# Nanobody variants against PdxT

The target was the pyridoxal 5'-phosphate synthase subunit PdxT from Solibacter usitatus.

Target sequence: MKKVGVLSLQGDFAAHGAALERAGAQPVFVREREQLNQIEGLILPGGESTTMLKLLRYEDLFDDVAEFGRTKPVFGTCAGAILMAKGVTNPAQESFGLVDIEVERNAYGRQTDSRIAQVRPFPDFENRTAPGELKAVFIRAPIIRRIEDGVRVLASYQGDPVLIEQGRFLVATFHPELTDDARVHSLFLSKL

Starting nanobody, numbered sequentially along its chain: EVQLVESGGGLVQPGGSLRLSCAASGFTPSKYLFGWFRQAPGQEREFVALIVWKFGITDYEDSAKGRFTISRDNAKNTVYLQMNSLKPEDTGVYFCAAESLSVNSEWEYEYWGQGTQVTVSS

The two are predicted to dock like this:
Amino acid sequence: MKKVGVLSLQGDFAAHGAALERAGAQPVFVREREQLNQIEGLILPGGESTTMLKLLRYEDLFDDVAEFGRTKPVFGTCAGAILMAKGVTNPAQESFGLVDIEVERNAYGRQTDSRIAQVRPFPDFENRTAPGELKAVFIRAPIIRRIEDGVRVLASYQGDPVLIEQGRFLVATFHPELTDDARVHSLFLSKL
Amino acid sequence: EVQLVESGGGLVQPGGSLRLSCAASGFTPSKYLFGWFRQAPGQEREFVALIVWKFGITDYEDSAKGRFTISRDNAKNTVYLQMNSLKPEDTGVYFCAAESLSVNSEWEYEYWGQGTQVTVSS
């Protein structure tokens, strides 16, 4: 059984733990640098990205996570996507800069009665996992405004990329951990 | 039988407070996302707040932030909306709704209560 870490300083890390178990992996809740030696990949959960950065610095973990990402798979959701992006706007924010995308932090629009959307993934995602639409839960989700040539888009919603990959990295602006659809986490496990 | 029953509405002066309740029966709430919606006469129903039951994750429409708090009580299978600093524009019928987080569910809120009236006037 593969061991996958979830950064557990702030945010919805428990939901990712449950999602990893559904996908057949053993979660490790990471709060200390020694735990990074136990895992084959790392998830940066949703929550509040500014608070996560402060806690990463307070716990002296920022450089260790950055080093982990140099060689190992990392998957970010929602606030975690912000932490992975090379460029961050509205407002600007420090990040690990792992993925060649630009995200806008406070770009979610007013939604009258929907935080849940039916998203048709691109064929490459379906061929590598399973066919069918994604039930995407968007809670204060950032928007990917720009992507560079090395980034593959796996799903879009209303013209914006919402699930992307670049090599060993996976990024979702929505919360796949909140549904029982294991496909996004299973795709991450295939990168280990 | 699956049911959502709202209560706690009423008449209140501007600046006042109310707590709405949504009692859920006939299903297991931990597999659902719950929402509060409101509808003023002649207007479309609009989103107010949501909670993902299992993890307690919440979100609010902009005008509710800082004034309203959504919560739940696992023992009573009940969702609450604490509404503070109420304004006349908050007037309307408030509905509780639930949507399954299963991939086999509909994309729309699956269950709706009958609503409870909130009136904010001096």

Every structure and outcome here reflects a computed view of the interface, not a laboratory measurement.

## V103Y

Predicted affinity after V103Y, in CDR3, stood about level with that of the starting design, which remained the baseline. Tyrosine kept the backbone hydrogen bond to target D180 and the packing on D181, while exchanging side-chain contact with D180 for R183. A main-chain bond can survive a side-chain swap, which may explain the tolerance.

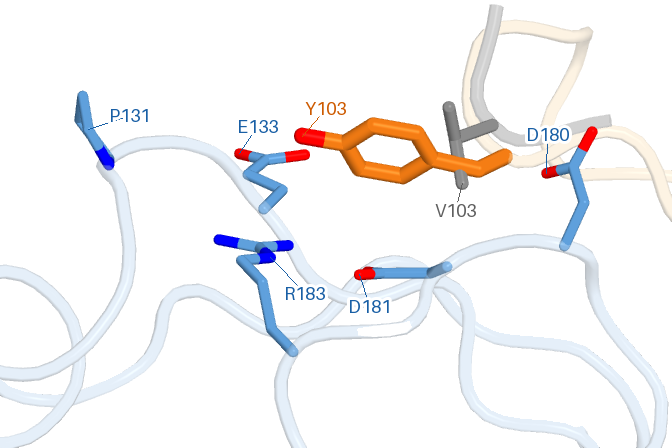
V103Y, with the old side chain gray, the new one orange, and target residues including D180, D181 and R183 blue. These views use one predicted model apiece and draw its polar contacts as dashes; the text goes by what most predictions agree on, which may be fewer bonds.

## L33V

Modelled binding stayed roughly level with L33V in CDR1, and the change was not kept. The shorter side chain still reached target I116. The pose shifted, moving binder F47 and L50 from target R115 to D113 and S114, respectively, apparently an even trade.

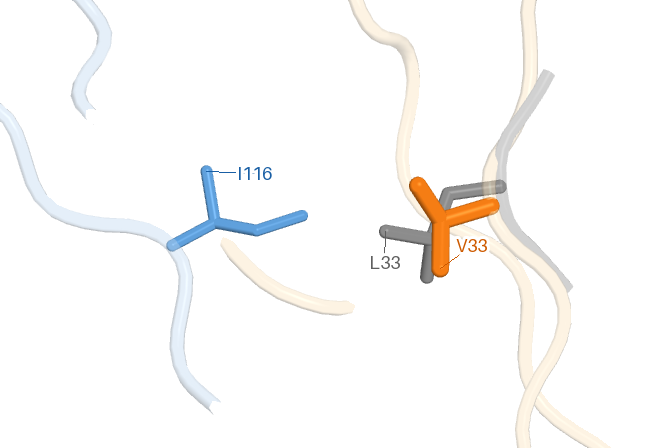
L33V beside target I116.

## F55W and E106P

With F55W in CDR2 and E106P in CDR3, predicted binding improved over the baseline. Phenylalanine had touched target A15 and L178; the broader tryptophan covered A14, A15 and A18, whose small side chains leave room for a ring against the helix. Position 106 went from grazing target K135 to a backbone hydrogen bond with it. This mutant could not separate the two effects, and both changes were carried forward.

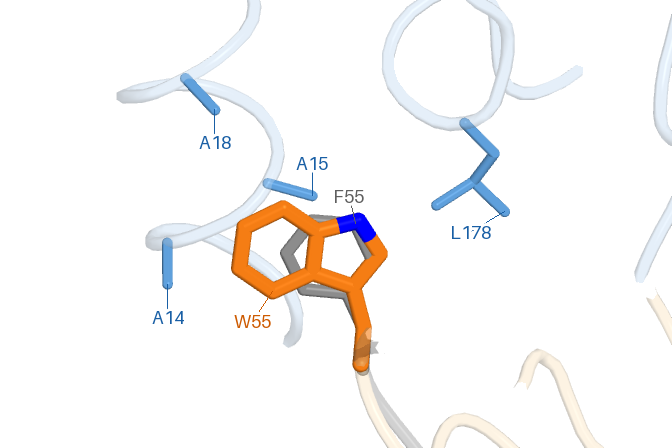
F55W among target A14, A15, A18 and L178.

## E99V

E99V, in CDR3, was predicted to make the nanobody a far tighter binder, and it joined the baseline. Both side chains lay against target I116, but valine probably suited that nonpolar neighbour better, since partly burying a carboxylate is costly. Binder W107 also gained a hydrogen bond to target Q118, and binder Y109 one to the backbone of target S114.

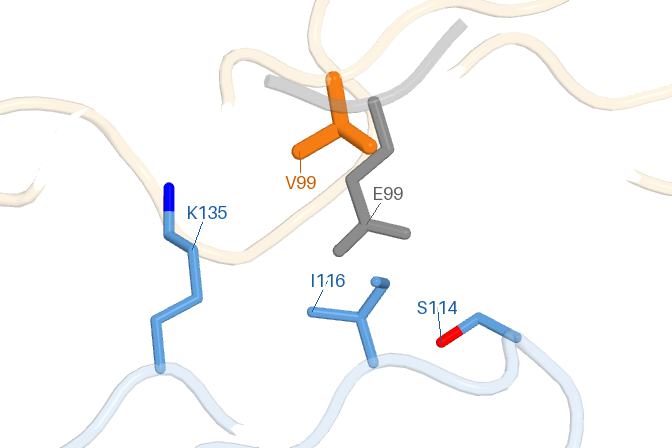
E99V with target S114, I116 and K135.

## T58I

Computed affinity after T58I, in CDR2, was about that of the baseline, so threonine stayed. The backbone hydrogen bond to target R140 disappeared, and isoleucine only brushed I139 and R140. New packing between binder D59 and target R140 may have compensated.

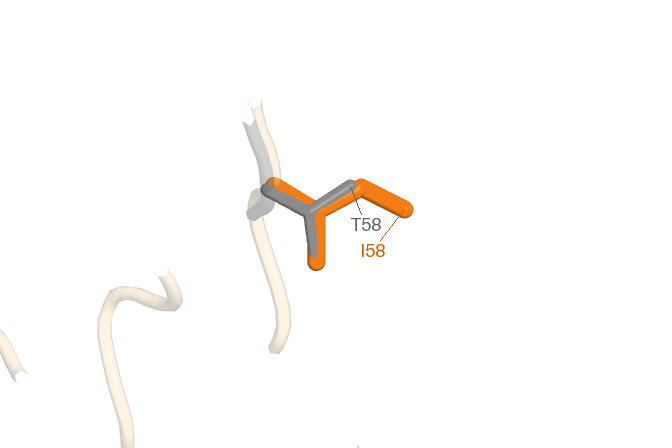
T58I, with no target residue near enough to draw.

## W55F and W107E

Predicted binding dropped steeply with W55F in CDR2 and W107E in CDR3, and neither was kept. The smaller ring at 55 gave up target A14 and A18 while touching L178. At 107, tryptophan had rested on target Q118 and K135; glutamate instead met I116 and A117 and bonded to the Q118 backbone. Lost aromatic surface at either site could have been responsible.

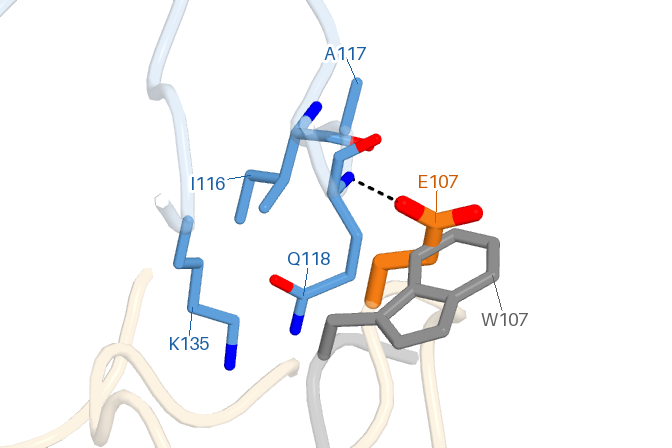
W107E near target I116, A117, Q118 and K135.

## E108K

With E108K in CDR3, modelled binding improved slightly, and this mutant became the baseline. Neither residue held a steady contact with the target, although neighbouring W107 gained packing on target I116. Any benefit of the charge reversal was presumably indirect.

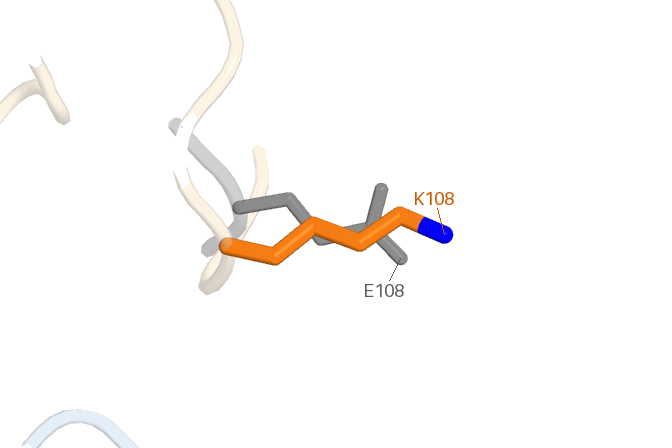
E108K, with no target residue within drawing range.

## L50Y

L50Y, in CDR2, made the nanobody a far looser binder in the prediction and was set aside. Leucine had fitted against target R115 and I139. Tyrosine bonded to the backbone of target F138 but lost I139, while binder I57 lost target D12 and I139. The bulkier ring probably disturbed more packing than its hydrogen bond repaid.

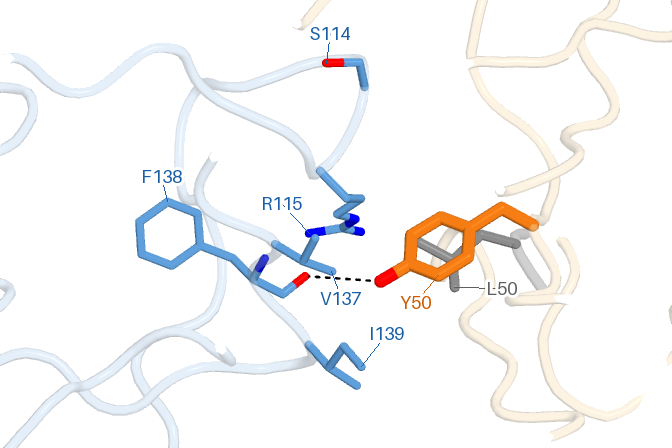
L50Y with target residues including R115, F138 and I139.

## V99L and S105Y

Expected affinity after the CDR3 changes V99L and S105Y stood about level with the baseline, and neither was adopted. Leucine preserved the nonpolar contact with target I116. Tyrosine retained the backbone hydrogen bond to target K135 but lacked serine's side-chain bond. Both changes may have been tolerated, or their effects may have cancelled.

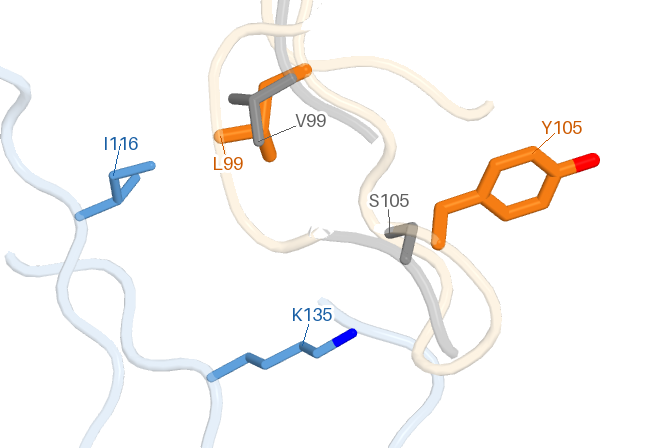
V99L and S105Y beside target I116 and K135.

## S102H

Given S102H in CDR3, predicted binding hardly moved, and serine remained. Histidine kept the backbone bond to target K135 and added packing and a hydrogen bond with D180. Losses elsewhere, including the salt bridge from binder D59 to target R140, may have offset these gains.

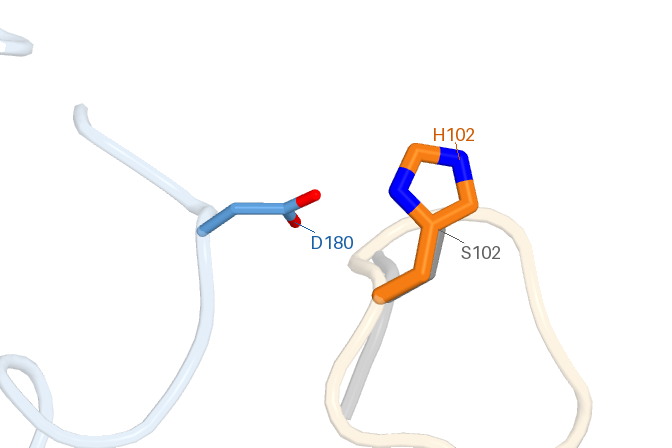
S102H next to target D180.

## P106E

With P106E, restoring the starting CDR3 residue, computed binding deteriorated slightly, so proline stayed. Both residues made the backbone bond to target K135, but neighbouring S105 lost its own. Proline restricts backbone motion and may have helped hold this loop in shape.

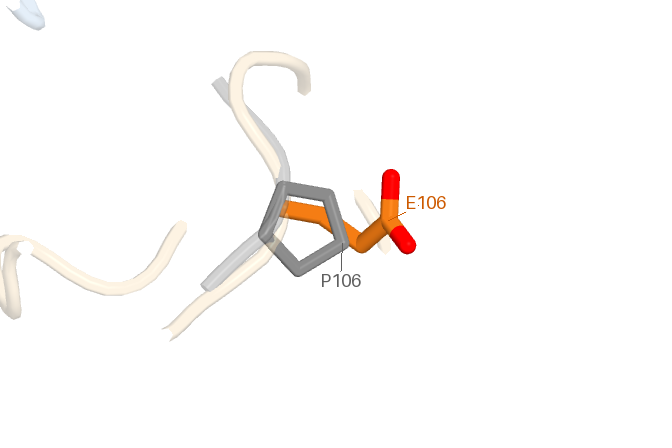
P106E, with no target residue close enough to show.

## Y109D

Y109D, in CDR3, was predicted to give a looser binder than the baseline and was dropped. Tyrosine had lain across target S114 and I116 and hydrogen-bonded to the S114 backbone. Aspartate replaced all this with a salt bridge to target K135, apparently too little to make up for the ring and its hydroxyl.

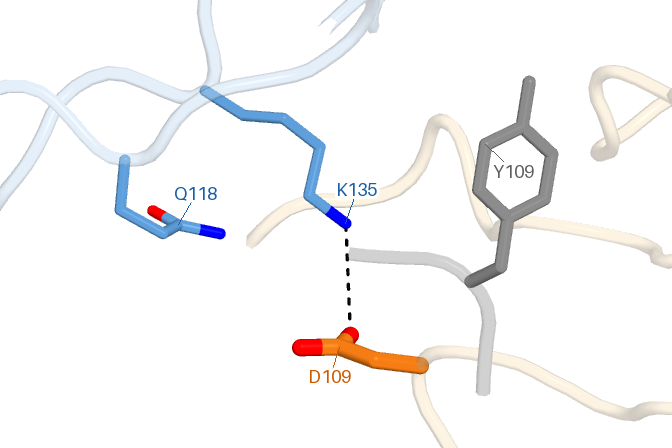
Y109D near target Q118 and K135, with the old binder laid onto the new pose.

## W55V and V103Y

Predicted affinity after W55V in CDR2 and V103Y in CDR3 fell below that of the baseline, which was retained. Valine scarcely reached target A15 and L178, giving up tryptophan's coverage of the alanines. Tyrosine added hydrogen bonds to target R183 and the P131 backbone. Because V103Y alone had been neutral, albeit in an earlier background, losing tryptophan was the likelier cause.

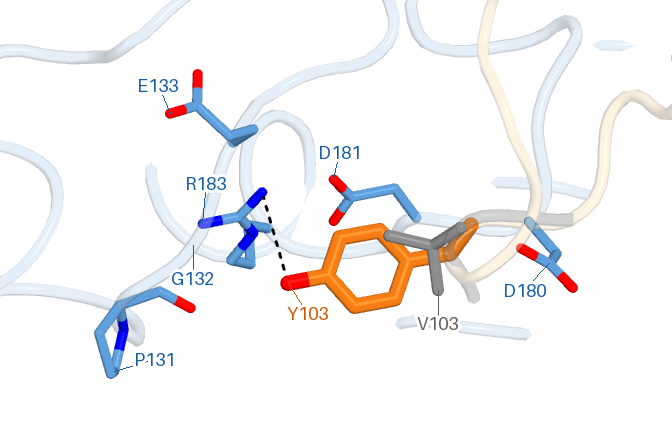
V103Y with target residues including P131, D180, D181 and R183.

## W107E

Modelled binding dropped with the CDR3 change W107E alone, so tryptophan was kept. It had spanned target I116, A117, Q118 and K135 and hydrogen-bonded to Q118, whereas glutamate only rested against Q118. This mutant isolated a cost at 107, plausibly the loss of a broad ring bridging several strand residues.

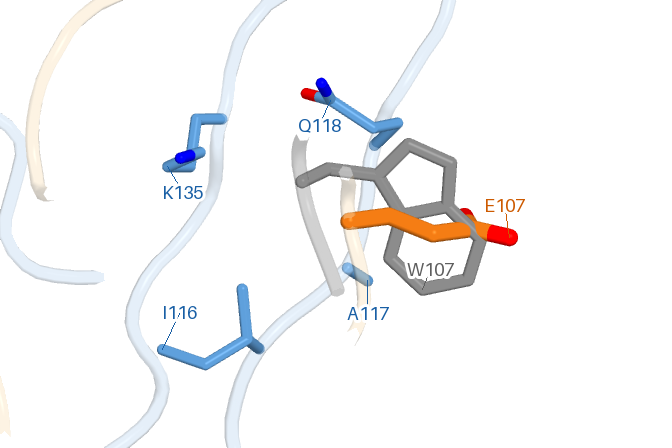
W107E alongside target I116, A117, Q118 and K135.

## W55F and S102V

With W55F in CDR2 and S102V in CDR3, predicted binding deteriorated, and the baseline stood. Phenylalanine reached only A15 of the target's alanine patch. Valine leaned on target D180 but lacked serine's backbone bond to K135. The result fitted a preference for tryptophan at 55, though S102V may have contributed.

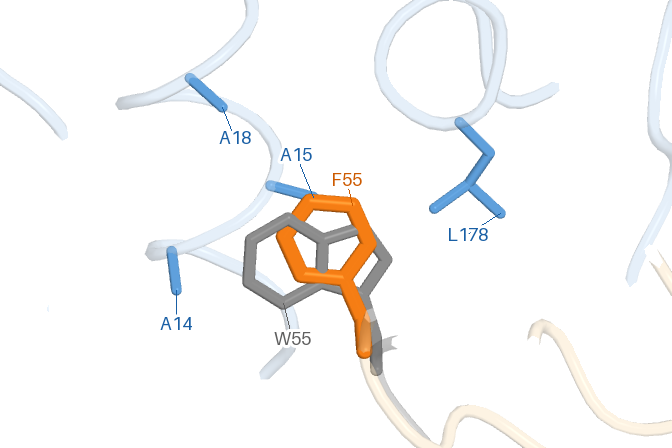
W55F facing target A14, A15, A18 and L178.

## L101F

L101F, in CDR3, yielded a far looser binder in the prediction and was not kept. Phenylalanine preserved the packing on target T179 and the main-chain bond with D180, and added L178, so its own contacts did not explain the drop. Binder I57 lost target I139 and L178, suggesting that the ring unsettled CDR2.

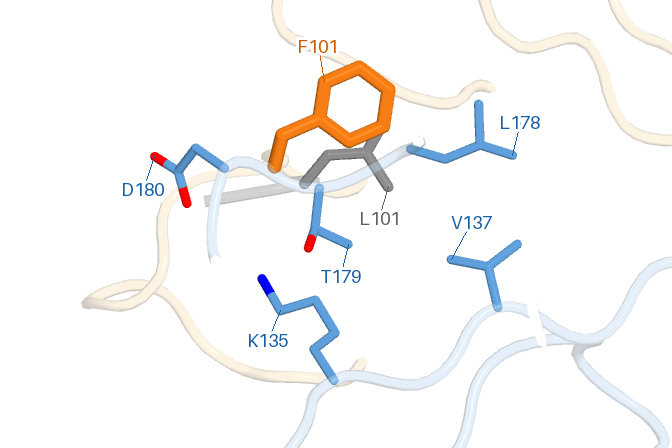
L101F among target residues including L178, T179 and D180.

## T58Y and S105W

Computed affinity after T58Y in CDR2 and S105W in CDR3 stood far below the baseline, and both were discarded. Their backbone bonds to target R140 and K135, respectively, survived, but serine's side-chain bond to K135 vanished, as did the salt bridge from binder D59 to target R140. Added bulk at either position may have strained the fit.

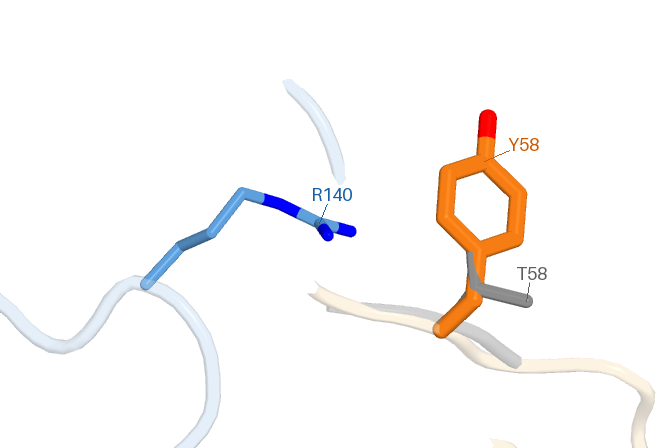
T58Y beside target R140.

## Y109H

Predicted binding dropped sharply with Y109H in CDR3, so tyrosine stayed. Histidine made no lasting target contact, forfeiting the packing on target S114 and I116 and the bond to the S114 backbone. Like aspartate, it was probably too short to replace tyrosine.

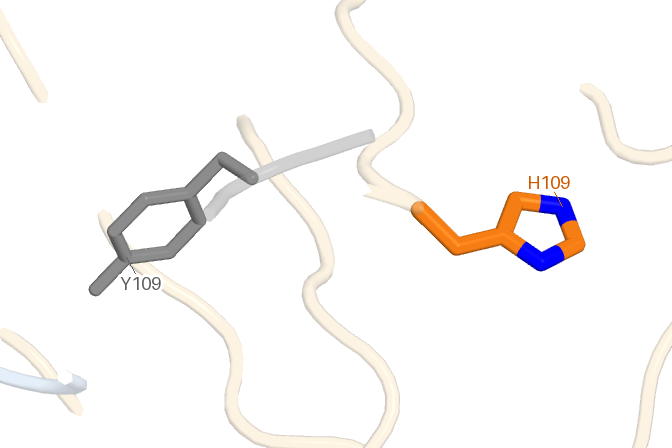
Y109H, with the old binder laid onto the new pose and no target residue near enough to draw.

## The best design

The best design carried F55W, E99V, E106P and E108K. It had a confidently modelled interface and far stronger predicted binding than the start.

Final sequence: EVQLVESGGGLVQPGGSLRLSCAASGFTPSKYLFGWFRQAPGQEREFVALIVWKWGITDYEDSAKGRFTISRDNAKNTVYLQMNSLKPEDTGVYFCAAVSLSVNSPWKYEYWGQGTQVTVSS

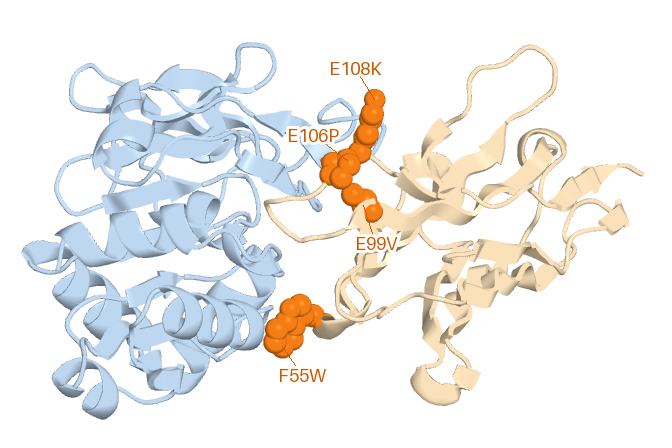
The final complex, with the target pale blue, the binder pale orange and side chains differing from the start as orange spheres.

## What PdxT wanted from a binder

The predictions favored large aromatics at three binder positions: W55 over the target's helical alanines, W107 across target I116 to Q118 and K135, and Y109 against target S114 and I116. The evidence for W55 came only from paired changes. Binder position 99 did best with a nonpolar side chain against target I116, with valine in place of glutamate giving the largest gain. Leucine was favored at binder 50 and 101, while P106 and K108 helped slightly.

Around these, the favored design held CDR3 backbone bonds to target K135 and D180, and salt bridges from binder D59 to target R115 and R140.

The predictions argued against acidic residues at binder 99, 107 and 109, shrinking the three aromatics, the larger rings tried at 50 and 101, and combining T58Y with S105W. Extra contacts at 102 or 103 brought no clear predicted gain.